# Design review: a minibinder against a Pseudomonas Rieske domain

A tryptophan, set in a loop between a proline and a histidine, marked the site on this target, a Rieske domain-containing protein from Pseudomonas. All structures and outcomes below came from computational prediction, and none was measured.

Target sequence: MTFHAVASLDQLDEHRPLRVQAGTEDIVLVRQGERVRAYQANCPHEGAPLEQGAVCGGLLICPWHKAAFAVDEGAVCEPPALAGLRRHAVQVRDGQVWGDEQALPEAKDHSLTVDAHL

Starting binder, 94 residues: GKSLADRLFDEFFEAAEKGDYKEQIKIVKKLIKHSKKIKDKDKKNHANAIIMAQIYHLVKSGYKFSEEERKILDEFAKENPNWKSFIDYLMALQ

The predicted pose of the binder on its target:
């Protein structure tokens, strides 16, 4: 287990990704209601810093271009994203957000635009 | 401390909760104008992402852009060609 305390829940605005450090890994936190999700901090296309993006309507919008990513299952922005975001496990305990330094196994389930065949 | 872009994002959602499309559009126009003046590339990219999130929200809420508003979006896409495909996507949702 490599969970780190990375933020308080009160730091999370529902429309702004928050870049934090879990051990040696930078991740972004996205709050949607009571859920907090964590992703790789840099866009897989051109390395855009995702904390400079925005969140609206279940989409994480890359600040540079070409990519919007579903924050949860079911939303697809077609095209042009080629790969989805690596996810990290998150726990919320007494208003504290804990993020796992290790990414979850690479899975197509969180990549909606590149994996349209799935 | 919040930036003007971040404050305008907050104000946008306050207007959205009231169903005030006129105020939402006013805010989008103001942020587009502000973004043109931003010299710092990272701050400009952040402001533009907020603009796109606002446009996305308007489309998903059922708002239909007027001819004048579409002209503004077309000019934004011309000045920021990296966003043209996303704007086309959003317009296809209408």
């Amino acid at each position: 287990m490599t969970f780190h305390a990375v933020a308080s829940l009160d730091q999370l605005d529902e429309h702004r990704p928050l870049r934090v450090q879990a051990g040696t890994e930078d991740i972004v936190l996205v709050r949607q209601g009571e859920r907090v999700r964590a992703y790789q901090a840099n866009c897989p296309h051109e390395g855009a810093p995702l904390e400079q993006g925005a969140v609206c309507g279940g989409l994480l919008i890359c600040p540079w271009h070409k990519a919007a990513f579903a924050v949860d299952e079911g939303a697809v922005c077609e095209p042009p994203a080629l790969a989805g975001l690596r996810r990290h496990a998150v726990q919320v305990r007494d208003g504290q957000v804990w993020g796992d330094e290790q990414a979850l196994p690479e899975a197509k389930d969180h990549s909606l635009t590149v994996d349209a065949h799935l | 401390g919040k930036s003007l872009a971040d404050r305008l994002f907050d104000e946008f959602f306050e207007a959205a909760e009231k169903g005030d499309y006129k105020e939402q559009i006013k805010i989008v126009k103001k942020l587009i104008k502000h973004s043109k003046k931003i010299k710092d590339k990272d701050k400009k990219n952040h402001a533009n992402a907020i603009i796109m999130a606002q446009i996305y929200h308007l489309v998903k809420s059922g708002y239909k852009f007027s001819e004048e508003e579409r002209k503004i979006l077309d000019e934004f896409a011309k000045e920021n060609p990296n966003w043209k495909s996303f704007i086309d996507y959003l317009m296809a949702l209408q």

In the binder's first helix, Asp6 and Asp10 formed salt bridges with target Arg16, while Phe9 and Phe13 lay against target His15. Helix 3 ran along target residues Gln52 to Leu59 and reached the tryptophan, Trp64. Helix 5 covered target Ile61 and His65. Each candidate mutated the best binder so far, called the parent, and was compared with it.

## 1. Phe13 to Met and Asn45 to Ser

This candidate underperformed the starting design in silico and could not be placed reliably on the target. Phe13 had rested on target His15 and Cys56, and Asn45 on target Pro63 and Trp64. Either losing the ring or shortening the amide side chain could have been responsible.

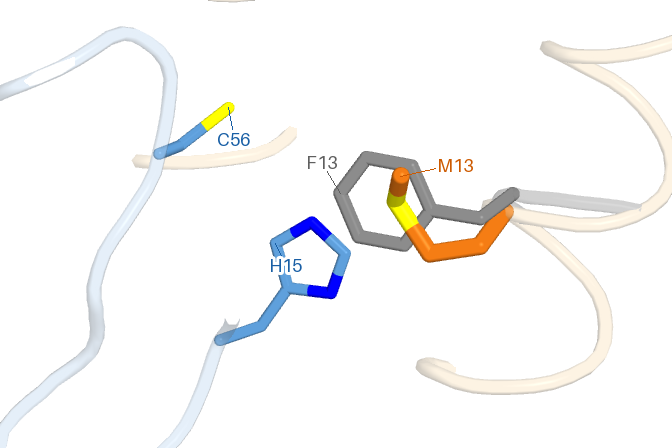
Phe13 to Met, overlaid on the parent's pose, with the old side chain gray, the new one orange and target His15 and Cys56 blue. Each close-up shows one of several predicted models, with close polar atoms joined by dashes; the discussion ignores those that don't recur across predictions.

## 2. Ile50 to Leu

Leucine outperformed isoleucine in silico and was carried forward. This helix 3 residue had grazed target Ala54 and now also grazed Gly53. Binder Phe9 traded target Ala54 for Arg16, while binder Asp6 and Asp42 lost packing against target Arg16 and Gln52, respectively. These small shifts did not clearly explain the gain.

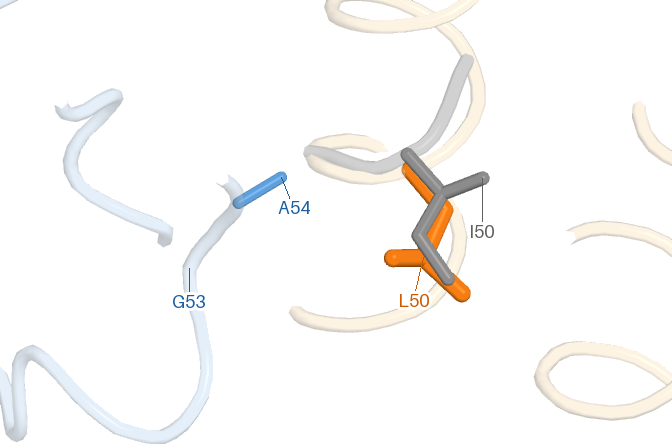
Ile50 to Leu, beside target Gly53 and Ala54.

## 3. Phe13 to Ile and His57 to Leu

The pair underperformed heavily in silico, leaving no dependable model of the complex. Both original rings had lain against target Cys56, and Phe13 also met target His15. Branched aliphatic side chains may have fitted that surface poorly, although the two effects were not separated.

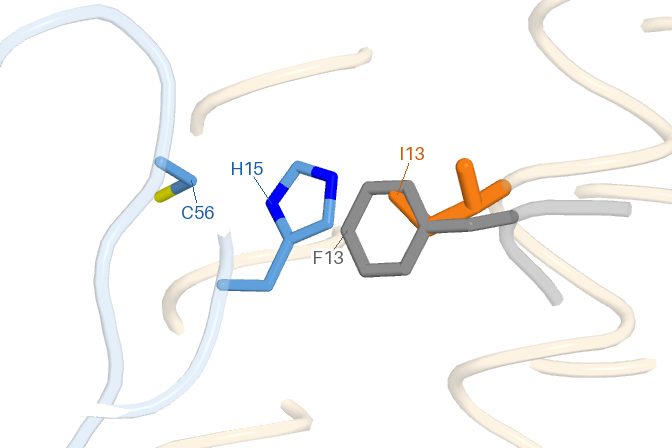
Phe13 to Ile, with target His15 and Cys56.

## 4. Leu50 to Asn

In silico, asparagine underperformed the parent by a wide margin, and the binder's placement became uncertain. Leu50 had only brushed target Gly53 and Ala54, so its hydrophobic bulk may have mattered more for supporting helix 3 than for direct contact.

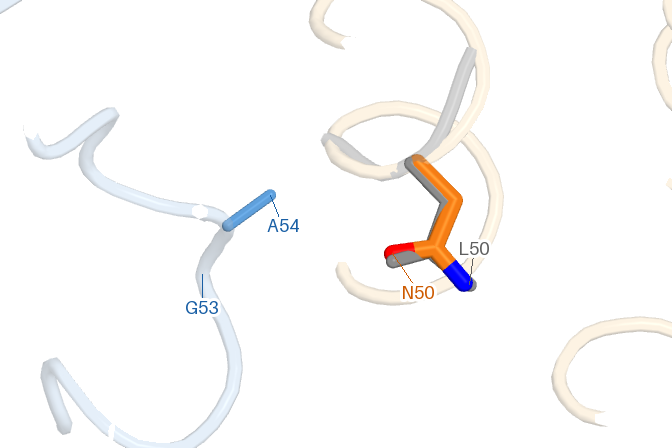
Leu50 to Asn, overlaid on the parent's pose near target Gly53 and Ala54.

## 5. Asp10 to Glu

The longer acid underperformed in silico. Asp10 had formed a salt bridge with target Arg16 despite lying near the negative charge of target Asp13. Glutamate lost the bridge but kept the unfavorable neighbor, suggesting that one extra methylene put the charge out of position.

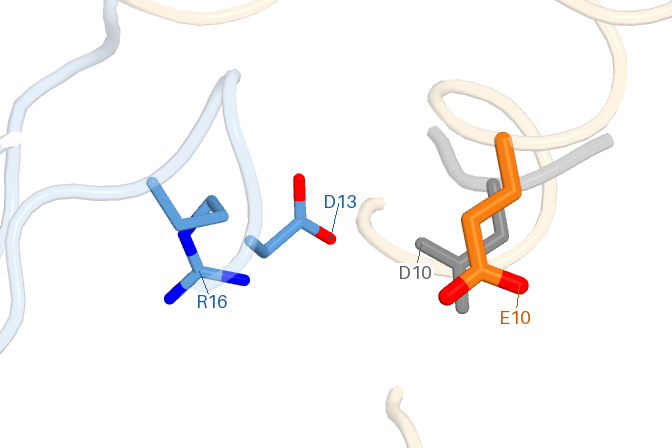
Asp10 to Glu, with target Asp13 and Arg16.

## 6. Asn45 to Asp

This mutation underperformed the parent in silico. Both side chains sat against target Trp64, so the contacts did not explain the difference. A charged carboxylate may have been costlier than a neutral amide to shield from water beside the indole.

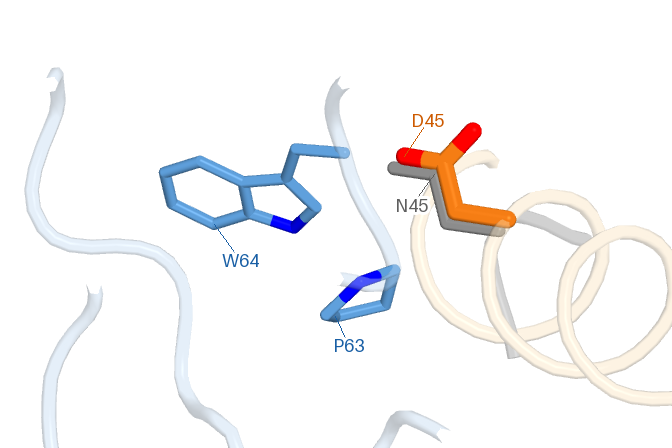
Asn45 to Asp, beside target Pro63 and Trp64.

## 7. Asp42 to Ser and Tyr56 to Leu

The candidate roughly matched the parent in silico and was not kept. In helix 3, Ser42 hydrogen-bonded to target Gln52, where Asp42 had only skimmed Gln52 and Trp64. Leu56 retained the tyrosine's contacts with target Cys56 and Leu59 but lost Gly57. The mutations may have been individually neutral or may have offset each other.

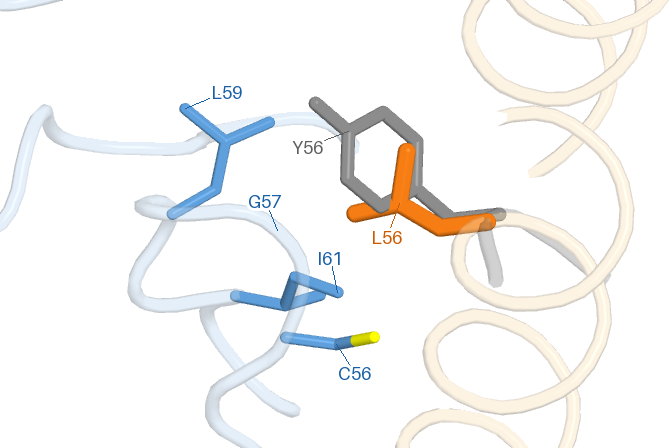
Tyr56 to Leu, with target Cys56, Gly57, Leu59 and Ile61.

## 8. Ala49 to Pro and Trp83 to Phe

Together these greatly underperformed in silico, and no convincing complex emerged. Ala49 had touched target Gly53 and Pro63, while Trp83 spanned target Ile61, His65 and Lys66. Proline, lacking a backbone amide hydrogen, could have distorted helix 3, and phenylalanine offered helix 5 a smaller ring. Neither was tested alone.

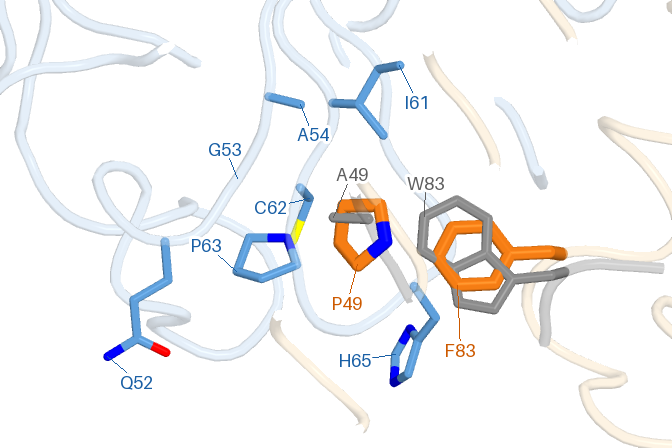
Ala49 to Pro and Trp83 to Phe, with target residues including Gly53, Ile61, Pro63 and His65.

## 9. Tyr56 to Arg

Arginine underperformed severely in silico, with no trustworthy placement. The tyrosine had covered target Cys56, Gly57 and Leu59, a largely nonpolar patch. Since leucine had been tolerated here in candidate 7, the likely problem was charge rather than the missing ring.

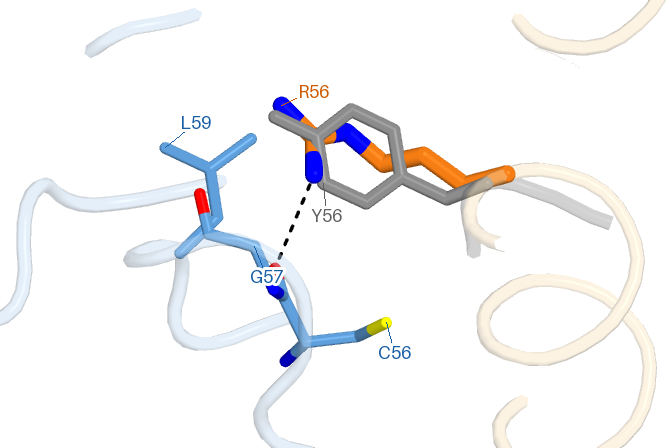
Tyr56 to Arg, with target Cys56, Gly57 and Leu59.

## 10. Phe9 to Lys

This candidate strongly underperformed in silico, and its docking was unresolved. Phe9 had pressed against target His15 and Arg16. Lysine removed that flat surface and probably brought a repelling positive charge toward the arginine.

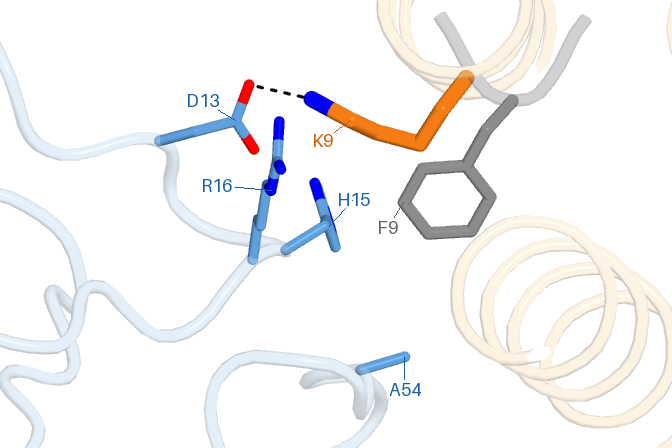
Phe9 to Lys, with target Asp13, His15, Arg16 and Ala54.

## 11. Lys2 to Phe

Phenylalanine underperformed the parent in silico. Lys2, in the binder's opening loop, had sat near the like charge of target Arg16. Its replacement removed that pairing but found no lasting contact. Two hydrogen bonds involving backbone atoms also disappeared, binder Asp6 to target Arg16 and binder Asn82 to target Trp64, perhaps outweighing any relief.

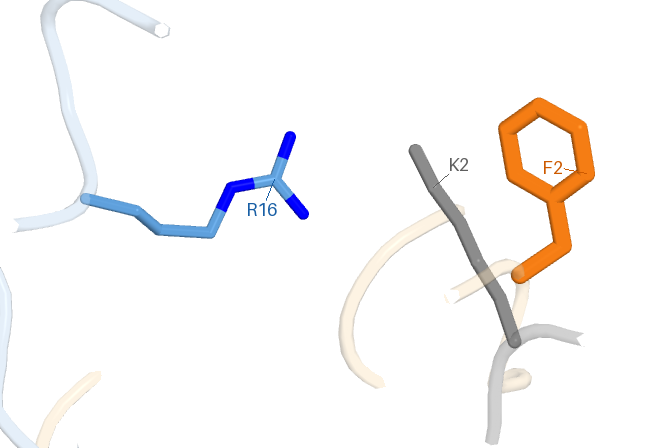
Lys2 to Phe, with target Arg16.

## 12. Asp10 to Asn

The amide underperformed by a large margin in silico and gave no reliable complex. Asparagine preserved the size of aspartate but lacked the charge for a salt bridge with target Arg16. Together with candidate 5, this suggested that both charge and reach mattered here.

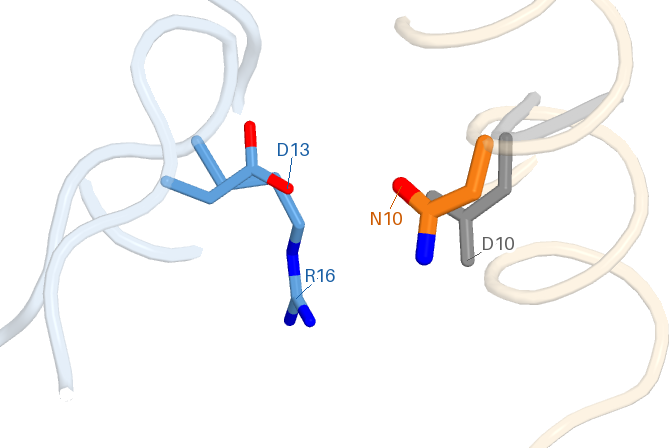
Asp10 to Asn, with target Asp13 and Arg16.

## 13. Phe13 to Ile and Ser85 to Gly

In silico, this pair greatly underperformed, leaving the binding mode in doubt. Phe13 had contacted target His15 and Cys56, and Ser85 had met target Lys66. Glycine could have loosened helix 5. All three candidates lacking Phe13 had lost ground, which implicated the ring, although each carried a second mutation.

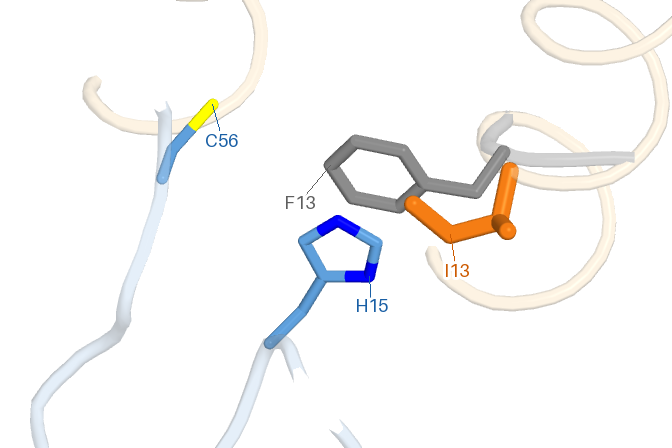
Phe13 to Ile, overlaid on the parent's pose beside target His15 and Cys56.

## 14. Phe9 to Tyr

Tyrosine far outperformed the parent in silico and was carried forward alongside Leu50. The ring stayed against target His15 and Arg16, and the residue gained hydrogen bonds to the backbone of target His15 and Val55. Binder Ala49 lost contact with target Pro63. A hydroxyl can both donate and accept a hydrogen bond, and here it probably anchored helix 1 to a target loop and strand at once.

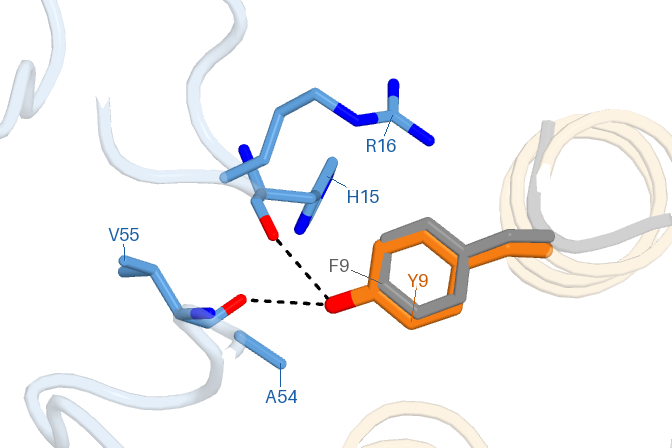
Phe9 to Tyr, with target His15, Arg16, Ala54 and Val55.

## 15. Asp6 to Ala and Asp10 to Leu

The double mutation underperformed the new parent sharply in silico, with no credible docked arrangement. Both aspartates had formed salt bridges with target Arg16, which nonpolar side chains could not replace. Neutralizing position 10 alone had already been very costly, so the contribution of Asp6 remained unknown.

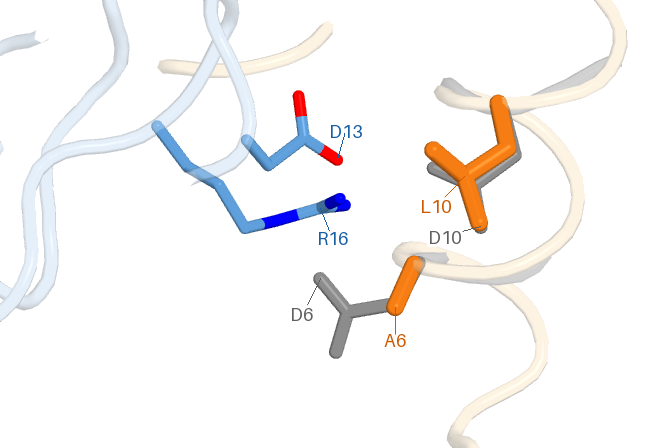
Asp6 to Ala and Asp10 to Leu, overlaid on the parent's pose near target Asp13 and Arg16.

## 16. Ala49 to Val and Tyr89 to Lys

This candidate outperformed in silico and became the parent. Where Ala49 had rested only on target Gly53, valine also reached Ala54, Ile61 and Pro63, apparently filling spare nonpolar space. In helix 5, Lys89 turned the tyrosine's glancing contact with target Glu78 into a salt bridge. Either mutation, or both, could have supplied the gain.

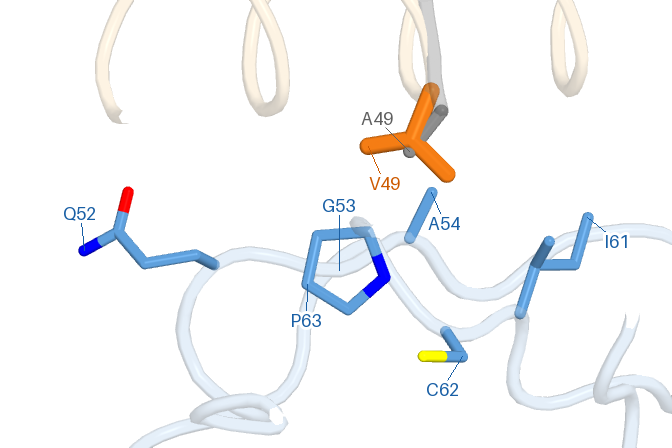
Ala49 to Val, among target residues including Gly53, Ala54, Ile61 and Pro63.

## 17. Tyr9 to Lys and His57 to Leu

These mutations underperformed heavily in silico, and the binder could not be positioned with confidence. They removed the tyrosine that lay on target His15 and Arg16 and bonded to the target backbone, along with the histidine against target Cys56. Lysine alone had been very damaging in candidate 10, so Leu57 need not have contributed.

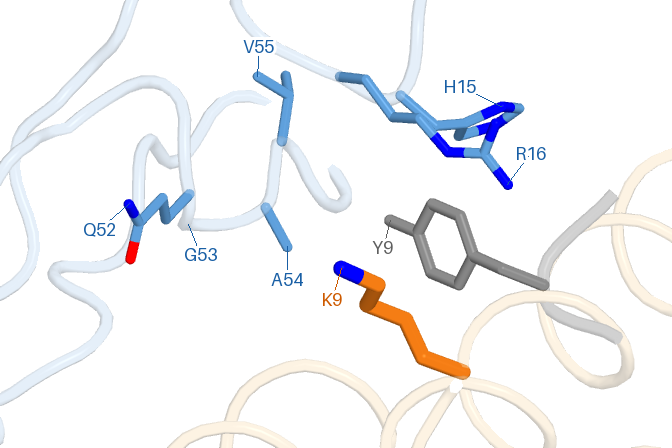
Tyr9 to Lys, with target residues including His15, Arg16 and Val55.

## 18. Asn82 to His

Histidine performed about level with the parent in silico, and asparagine stayed. A hydrogen bond from helix 5 to the backbone of target Trp64 gave way to faint contacts with target Trp64 and Lys66. That bond therefore appeared dispensable in this setting.

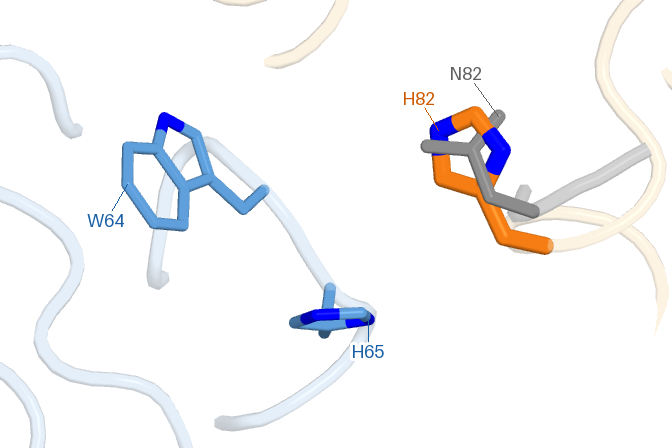
Asn82 to His, beside target Trp64 and His65.

## The resulting design and what the target favored

Candidate 16 was the best overall and far outperformed the starting design in silico. It carried Phe9 to Tyr, Ala49 to Val, Ile50 to Leu and Tyr89 to Lys, and its interface was predicted with confidence.

Final sequence: GKSLADRLYDEFFEAAEKGDYKEQIKIVKKLIKHSKKIKDKDKKNHANVLIMAQIYHLVKSGYKFSEEERKILDEFAKENPNWKSFIDKLMALQ

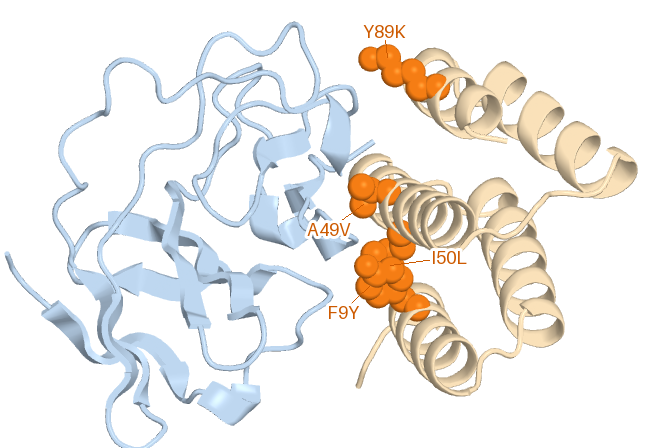
The final complex, with the target pale blue, the binder pale orange and side chains that differ from the start shown as orange spheres.

In binder helix 1, the predictions most clearly favored tyrosine at position 9, combining ring packing with hydrogen bonds to the backbone of target His15 and Val55, and aspartate at position 10, paired with target Arg16. Keeping binder Asp6 and Phe13 was also favored, though only through double mutations.

In helix 3, they favored leucine at 50, a neutral amide at 45 beside target Trp64, and a sizeable uncharged side chain at 56 over target Cys56 and Leu59. Valine at 49 was favored jointly with lysine at 89, opposite target Glu78. Binder His46, His57 and Trp83 also held modelled contacts, with target Gln52, Cys56 and Ile61 respectively, but their individual value was not established.

The predictions disfavored positive charge at binder positions 9 and 56, a longer or neutral residue at 10, an acid at 45, asparagine at 50 and phenylalanine at 2. Proline at 49 and glycine at 85, both within helices, were suspect as well, although neither was tried alone.